# A helical minibinder against a DUF559 domain-containing protein

The starting design is an 87-residue minibinder directed at a DUF559 domain-containing protein from Chengkuizengella marina.

Target sequence: MRLKENHMEVGTMPRDWNDYKKCFLKNKIDLYEATFKYYEENIPSPIERIAMIELVDEFQGEISLNKAKLETQKRIGKYTVDFYFQYINSFDEKLEIIIECDGHDFHEKTKEQAAHDKKRDRFLTEQGYFVLRFTGSEIVKEPRVITESIYSIIVKSDGI

Starting binder: MSLIERFLSEYLSPEEAQRFKDEIEEEYGIPVDEMDPFEQFQVALEQVKKIFKERPDPAFGMYAFNNLAADLLAVVEAHERRRRRRR

Modelled complex:
């Protein structure tokens, strides 16, 4: 019987900090390996994966408690946005925040690309979304700017 | 309340939490509150893996891990405090 084979005896030796450290490290590594595999399978670019790491690391609790939602590659009208972040503020108001990761931070954008981006951002803003756009360089060097910008929106919405 | 029971009640409906608890106790043959805390931590993480397989959710995985780890650390700290007092 498999169940009996898994039973641990009552009164095992006390477990200390070294036991905790080993257990924590093993399971934390396993968690991130599974998580990164999931990101590789579902997120098209490394820059967006870095952004995803920052967003989930910061908002894991709010997402798990349904105070926030995070979606990747969400269709809004004719556009597919990199990230859609929804947050329920202290007044039960829904904030909807689009996060766009610009892949052209090390290369000059064409006039056509810049115009398309402006059209896209205007449409999203007119629909009531906050639109945050970050370069790949910003994301690689300081991914925390993403979550700091989101907190700025949240704090202002709470009237602080 | 056991580490497993806290985990289940925080993330599942009461009905789902009871089903998972019953399945765990059947699989392991003892009440969850009689399991060693490190065993409880591993068992709870196995439930996270089962849920993740059906509905991948990295935020849930990380949040559940962090809460379970905090609970396990509290047990370790209490044990260390008792050991120091006996010196």
């Amino acid at each position: 019987m498999r169940l009996k084979e898994n039973h641990m005896e009552v009164g095992t030796m006390p477990r200390d900090w070294n036991d905790y450290k080993k257990c924590f490290l093993k399971n934390k590594i396993d968690l991130y390996e599974a998580t990164f595999k999931y990101y590789e399978e579902n997120i098209p670019s490394p820059i967006e994966r870095i952004a995803m790491i920052e967003l989930v690391d910061e908002f894991q609790g709010e997402i798990s408690l349904n105070k926030a939602k995070l979606e990747t590659q969400k269709r809004i009208g004719k556009y597919t946005v990199d990230f859609y972040f929804q947050y329920i503020n202290s007044f039960d108001e829904k904030l909807e925040i689009i996060i766009e990761c610009d892949g052209h931070d090390f290369h000059e954008k064409t006039k056509e690309q810049a115009a398309h981006d402006k059209k896209r951002d205007r449409f999203l803003t007119e629909q009531g979304y906050f639109v945050l756009r970050f370069t790949g360089s910003e994301i690689v060097k300081e991914p925390r700017v993403i979550t700091e910008s989101i907190y700025s929106i949240i704090v202002k919405s709470d009237g602080i | 309340m056991s580490l497993i029971e806290r985990f289940l009640s925080e993330y599942l409906s009461p009905e789902e939490a009871q089903r998972f608890k019953d399945e765990i106790e059947e699989e392991y043959g003892i009440p969850v509150d009689e399991m060693d805390p490190f065993e409880q931590f591993q068992v709870a993480l196995e439930q996270v893996k089962k849920i993740f397989k059906e509905r991948p959710d990295p935020a849930f995985g990380m949040y559940a891990f962090n809460n379970l780890a905090a609970d396990l650390l509290a047990v370790v700290e209490a044990h260390e405090r008792r050991r120091r007092r006996r010196r």

The binder lays its third and fourth helices across a mostly helical surface. On helix 3, F38, F41 and L45 follow the target from R15 to N27, and F52 reaches target Y38. Helix 4 runs back the other way, with Y63 against target Q60 and L65, F65 against target F24 and L31, and L72 and L73 on target Y20.

All structures and binding outcomes here are computed predictions, with no measured affinities behind them. Each trial mutates the baseline, the best design up to that point.

## Trial 1

Against the target, the Q42E, G61A, M62N form is predicted to perform better than the start, and it becomes the baseline. Binder E42 keeps the hydrogen bond to target N27, and its new charge adds a salt bridge with target K26, a plausible source of the gain. N62 gives up methionine's packing on target L31, Y32 and T35, while A61, like the glycine, only grazes target L31. Binder K49 also pairs with target D30.

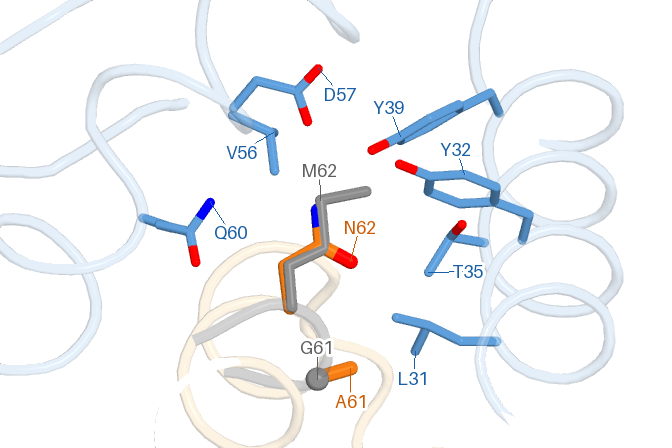
M62N and G61A near target L31, Y32, T35 and Q60, with old side chains gray, new ones orange and target residues blue. The close-ups each come from a single predicted structure, whose polar contacts are dashed; only those that persist from model to model count as bonds in the text.

## Trial 2

With P37E, E46K, F60H and A64V, predicted binding improves, and all four are carried forward. Binder H60 hydrogen-bonds to target S64, which the phenylalanine only brushed, so a polar ring may suit this hydroxyl neighbor. K46 just reaches target N27, and positions 37 and 64 stay out of steady contact. No single mutation can take the credit.

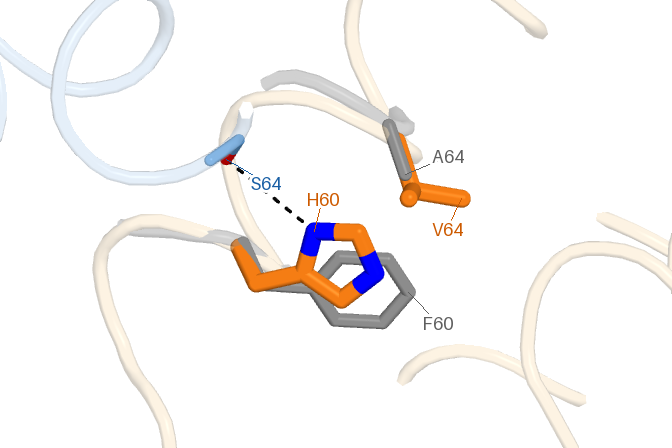
F60H and A64V, shown with target S64.

## Trial 3

Predicted affinity following A59W, H60L, N62Q and H79G turns out much lower. Binder W59 extends its packing to target M52 and V56, and Q62 hydrogen-bonds to target K28. However, L60 cannot keep the hydrogen bond to target S64, and G79 lets go of target R15. Those losses, or the bulk at 59, may outweigh the additions.

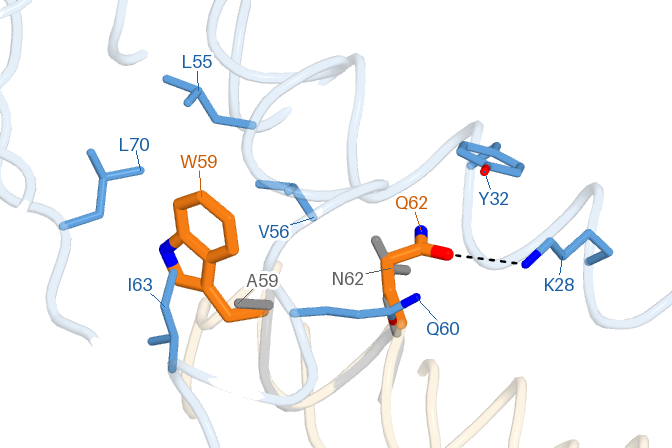
A59W and N62Q among target K28, Y32, V56, Q60 and I63.

## Trial 4

F38L, K46L, P56S and P58L make what is predicted to be a far poorer binder than the baseline. The variant cannot be placed reliably, so only the old contacts guide us. Binder F38 lay against target R15 and D19, and both prolines against target Y38. Replacing those rigid rings could loosen the entry into helix 4.

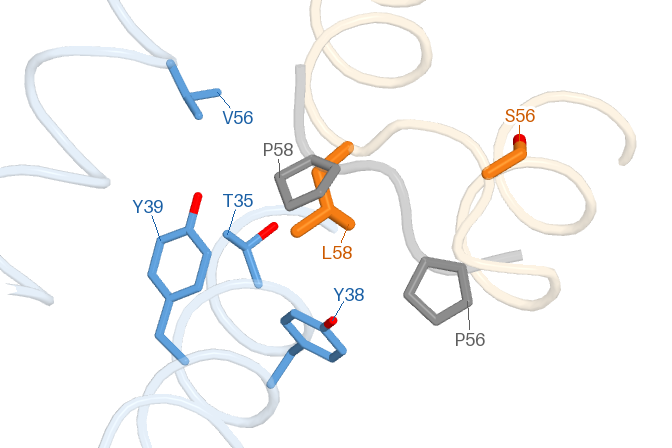
P58L and P56S, shown with target T35, Y38, Y39 and V56.

## Trial 5

Consider E34D, K49G, F52R and E80R, which together sharply worsen predicted binding. Again, no dependable pose emerges. In the baseline, binder K49 rests on target D30, F52 covers target A34, T35 and Y38, and E80 hydrogen-bonds to the backbone of target W17. Removing the lysine side chain and putting a charge on the aromatic's patch are both plausible costs.

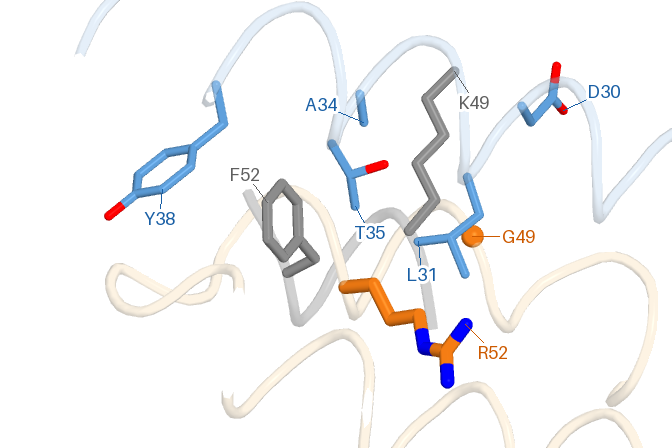
F52R and K49G laid onto the earlier design's pose, near target D30, A34, T35 and Y38.

## Trial 6

The E42N, A69V, E80R variant is expected to bind far more weakly than the baseline. Binder N42 hydrogen-bonds to target N27 but no longer packs on target C23, and V69 stays on target F24. R80 removes a like-charge pairing with target D16, yet finds no steady partner and loses the bond to target W17. The pose shifts too, which obscures the cause.

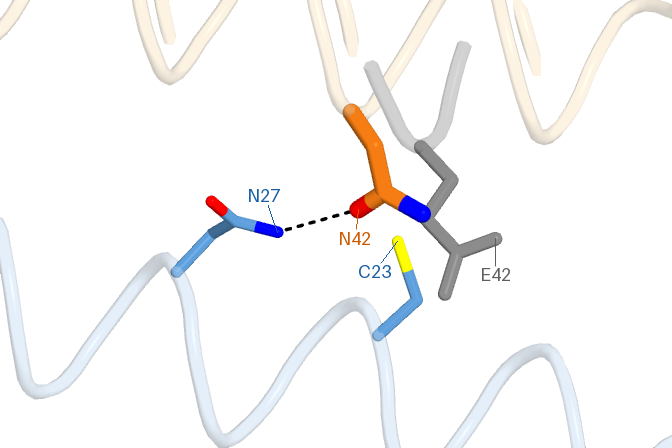
E42N beside target C23 and N27.

## Trial 7

The L45S, H79E form is predicted to outperform the baseline and replaces it. Binder S45 still sits on target N27, while E79 trades histidine's backbone hydrogen bond with target R15 for a glancing contact. Neither change explains the gain directly. Binder F38 regains target Y20 and C23, and F41 regains target C23, so helix 3 may simply seat better.

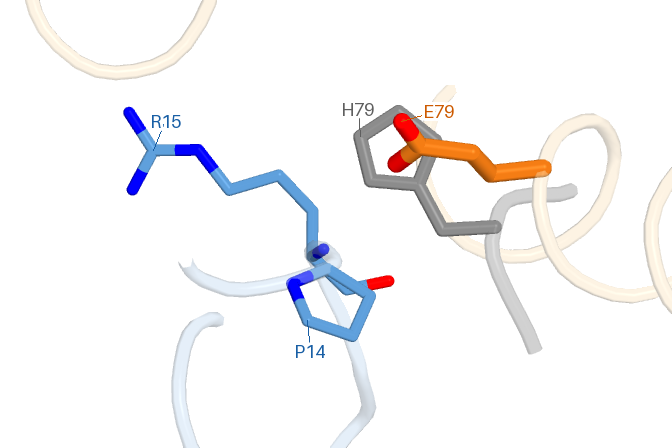
H79E beside target P14 and R15.

## Trial 8

With M35E, A59L, Y63T and L73M, modelled binding worsens greatly. Binder Y63 spanned target Q60, G61, S64 and L65, whereas the short threonine retains only target S64, and neighboring H60 loses its hydrogen bond. That looks like the main cost. It comes despite a salt bridge from E35 to target K4 and new packing of L59 on target L70 and M73 on target W17.

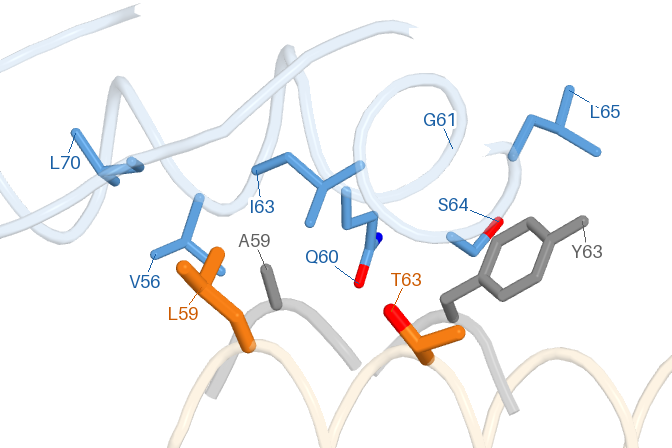
Y63T and A59L among target V56, Q60, I63, S64, L65 and L70.

## Trial 9

Predicted affinity following K53M and N62W is essentially unchanged, and the baseline stays. Binder M53, like the lysine, only skims target A34. Where N62 made light contacts, tryptophan packs widely, including on target Y32, F36 and Y39, and hydrogen-bonds to target T35. There is evidently room for it, but binder N66 loses its bond to target K28 and P58 leaves target V56, perhaps cancelling any benefit.

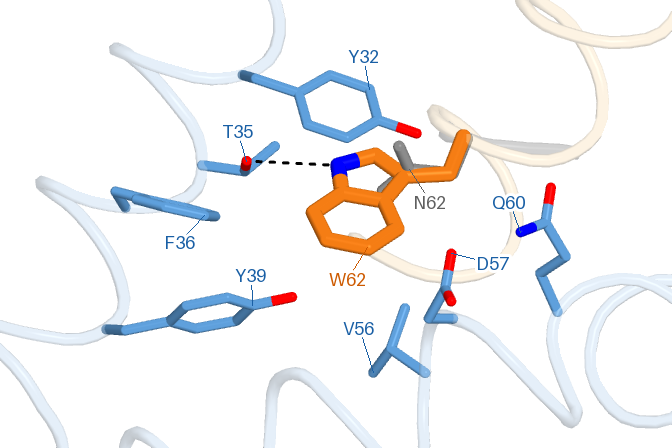
N62W among target Y32, T35, F36, Y39, V56 and D57.

## Trial 10

F38H, F41M and K49R are predicted to give a much weaker binder. Binder H38 hydrogen-bonds to target R15 and touches target M13, but abandons the phenylalanine's site on target D19, Y20 and C23. M41 loses steady contact, and R49, although still positive, does not keep the salt bridge with target D30. Helix 3 appears to lose its hold at several points.

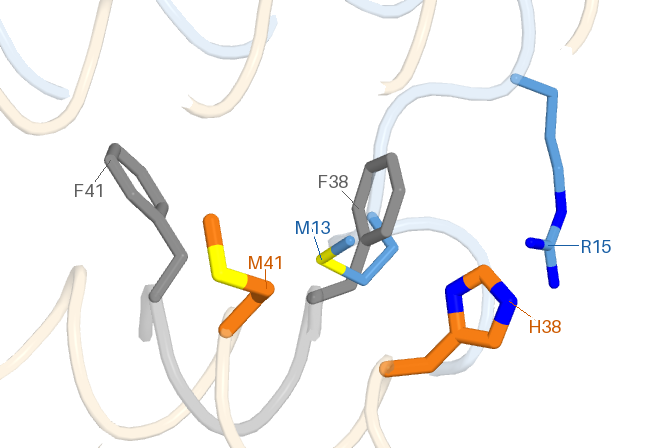
F38H and F41M with target M13 and R15, the old binder laid onto the new pose.

## Trial 11

Consider F41Q, E42F, Y63F and L72P, which are predicted to weaken binding severely. Binder F63 reproduces the tyrosine's contacts, so the trouble probably lies elsewhere. F42 cannot form glutamate's polar links to target K26 and N27, Q41 leaves target C23 and N27, and P72 leaves target Y20. Proline may also distort helix 4, and the pose moves.

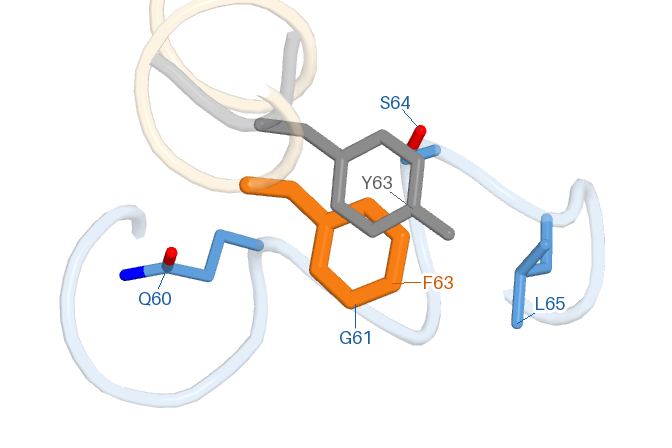
Y63F against target Q60, G61, S64 and L65.

## Trial 12

The E42Y, F65Y, L72Q variant is expected to bind far less well than the baseline. Binder Y65 preserves the ring's packing and adds a hydrogen bond to the backbone of target F24, while Q72 stays on target Y20. Y42 is the likelier liability, since it gives up target C23, K26 and N27 and merely grazes target E9 and V10.

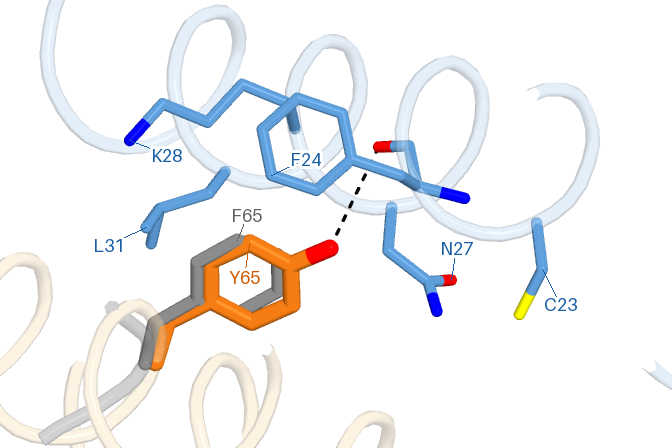
F65Y among target F24, N27, K28 and L31.

## Trial 13

Against the target, the D36E, F38A, N62H form is predicted to perform far worse. Binder E36 keeps its charge but loses the salt bridge to target R15. A38 touches target M13 and P14, leaving the phenylalanine's site on target Y20 and C23. H62 gains a hydrogen bond to target T35, apparently too little to compensate.

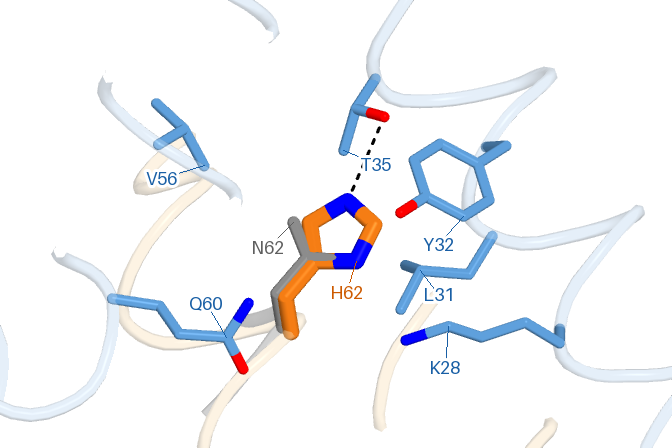
N62H near target L31, Y32 and T35.

## Trial 14

With F38L, F65L and L73F, predicted binding worsens, though less drastically. Binder L38 keeps all of phenylalanine's partners, but L65 holds only target K28 and L31, losing target F24 and N27. F73 moves from target Y20 to W17 and F24, and binder A69 loses its backbone bond to target Y20. Hydrophobic character alone seems insufficient without the matching shape.

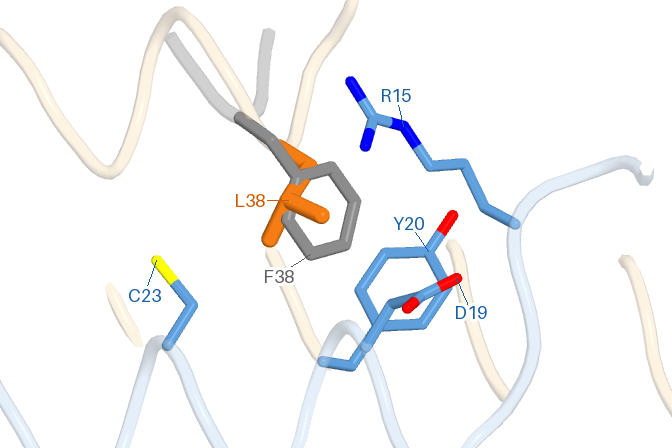
F38L against target R15, D19, Y20 and C23.

## Trial 15

Computed affinity following A61L, N62H, Y63H and L73P comes out much lower. Binder L61 packs on target L31 and H62 bonds to target T35, but H63 no longer reaches target L65. P73 still touches target Y20, though a proline here probably strains the helix. The pose shifts, and binder E42 loses both of its polar links.

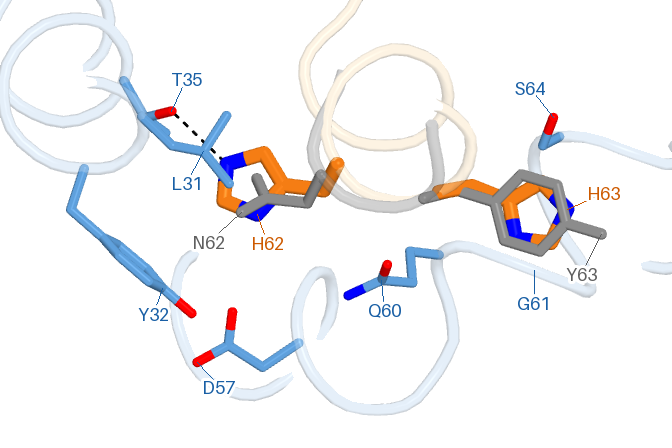
N62H and Y63H near target Y32, T35, Q60, G61 and S64.

## Trial 16

Y28Q, F38L and L72Q are expected to leave a far poorer binder. Binder Q28 loses only faint contacts with target R2 and L3, and Q72 remains on target Y20. This time L38 slips off target R15, Y20 and C23, and binder E42 parts from target K26 and N27. Leucine seems a less dependable anchor than phenylalanine at 38.

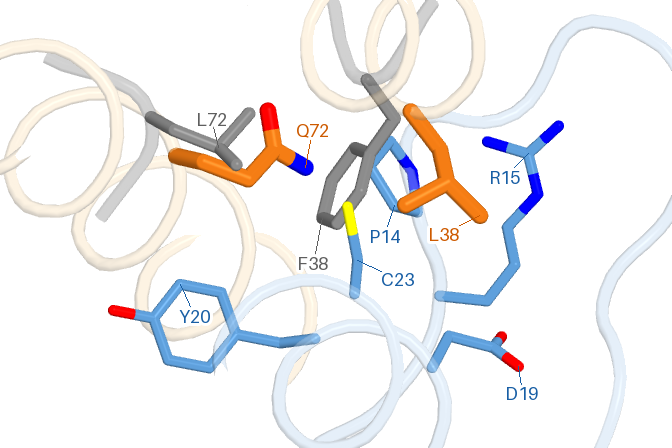
F38L and L72Q near target P14, D19, Y20 and C23.

## Trial 17

Consider K49G, A69V, L72V and L73P, a set that greatly reduces predicted binding. Binder G49 forfeits the salt bridge to target D30. V69 and V72 keep their packing, but the backbone bond from 69 to target Y20 goes and P73 loses contact. Glycine, valine and proline all favor helices less than the residues they replace, which may explain the shifted pose.

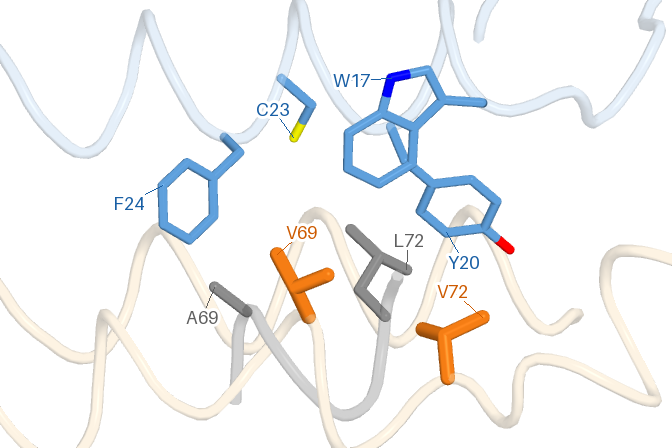
A69V and L72V near target Y20 and F24.

## Trial 18

The E27D, E39L, F52L, F65M variant is predicted to show much weaker binding than the baseline. Binder positions 27 and 39 make no steady contact before or after. L52 loses target Y38, and M65 keeps only target L31 from the phenylalanine's broad footprint. Losing the reach of these flat rings is the likeliest explanation.

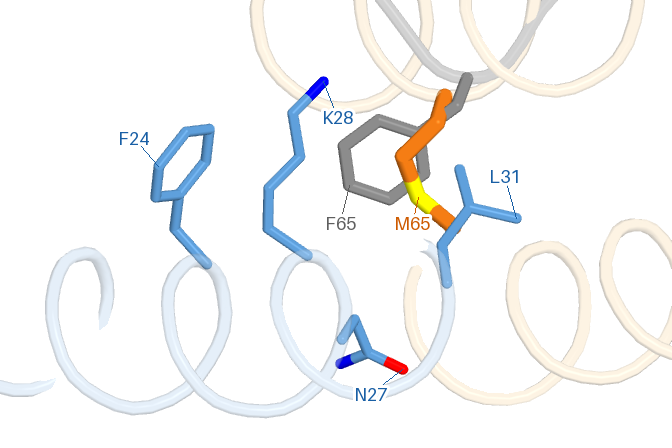
F65M among target F24, N27, K28 and L31.

## The final design and what the target wants

The best design comes from trial 7 and carries P37E, Q42E, L45S, E46K, F60H, G61A, M62N, A64V and H79E. It is predicted to bind far better than the start, with a confidently modelled interface.

Final binder: MSLIERFLSEYLSPEEAQRFKDEIEEEYGIPVDEMDEFEQFEVASKQVKKIFKERPDPAHANYVFNNLAADLLAVVEAEERRRRRRR

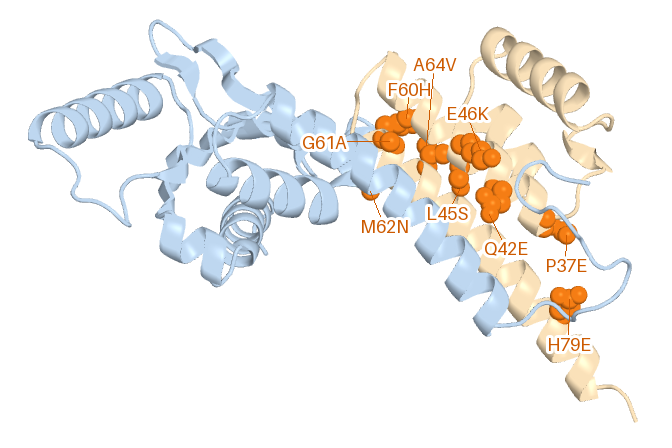
The final complex, with the target pale blue, the binder pale orange and side chains that differ from the start as orange spheres.

Because mutations came in groups, the preferences at individual positions are inferences. The predictions favor a spine of binder aromatics: F38 and F41 around target C23, F52 on target A34, T35 and Y38, F65 on target F24 and L31, and a tyrosine-sized ring at 63 reaching target L65. They also favor keeping P56 and P58 against target Y38, alanine at 59 and 69, and leucine at 72 and 73 over target Y20.

Around that spine, the favored polar pairs are binder D36 with target R15, E42 with target K26 and N27, K49 with target D30, H60 with target S64, and N66 with target K28 and Q60. Even substitutions that preserve charge can lose these links. Binder position 62 is more permissive, accepting asparagine or tryptophan, and serine suffices at 45.

The predictions argue against shrinking the aromatic anchors, removing the charge at 42 or 49, putting proline at 72 or 73, and adding new contacts at the expense of these established ones.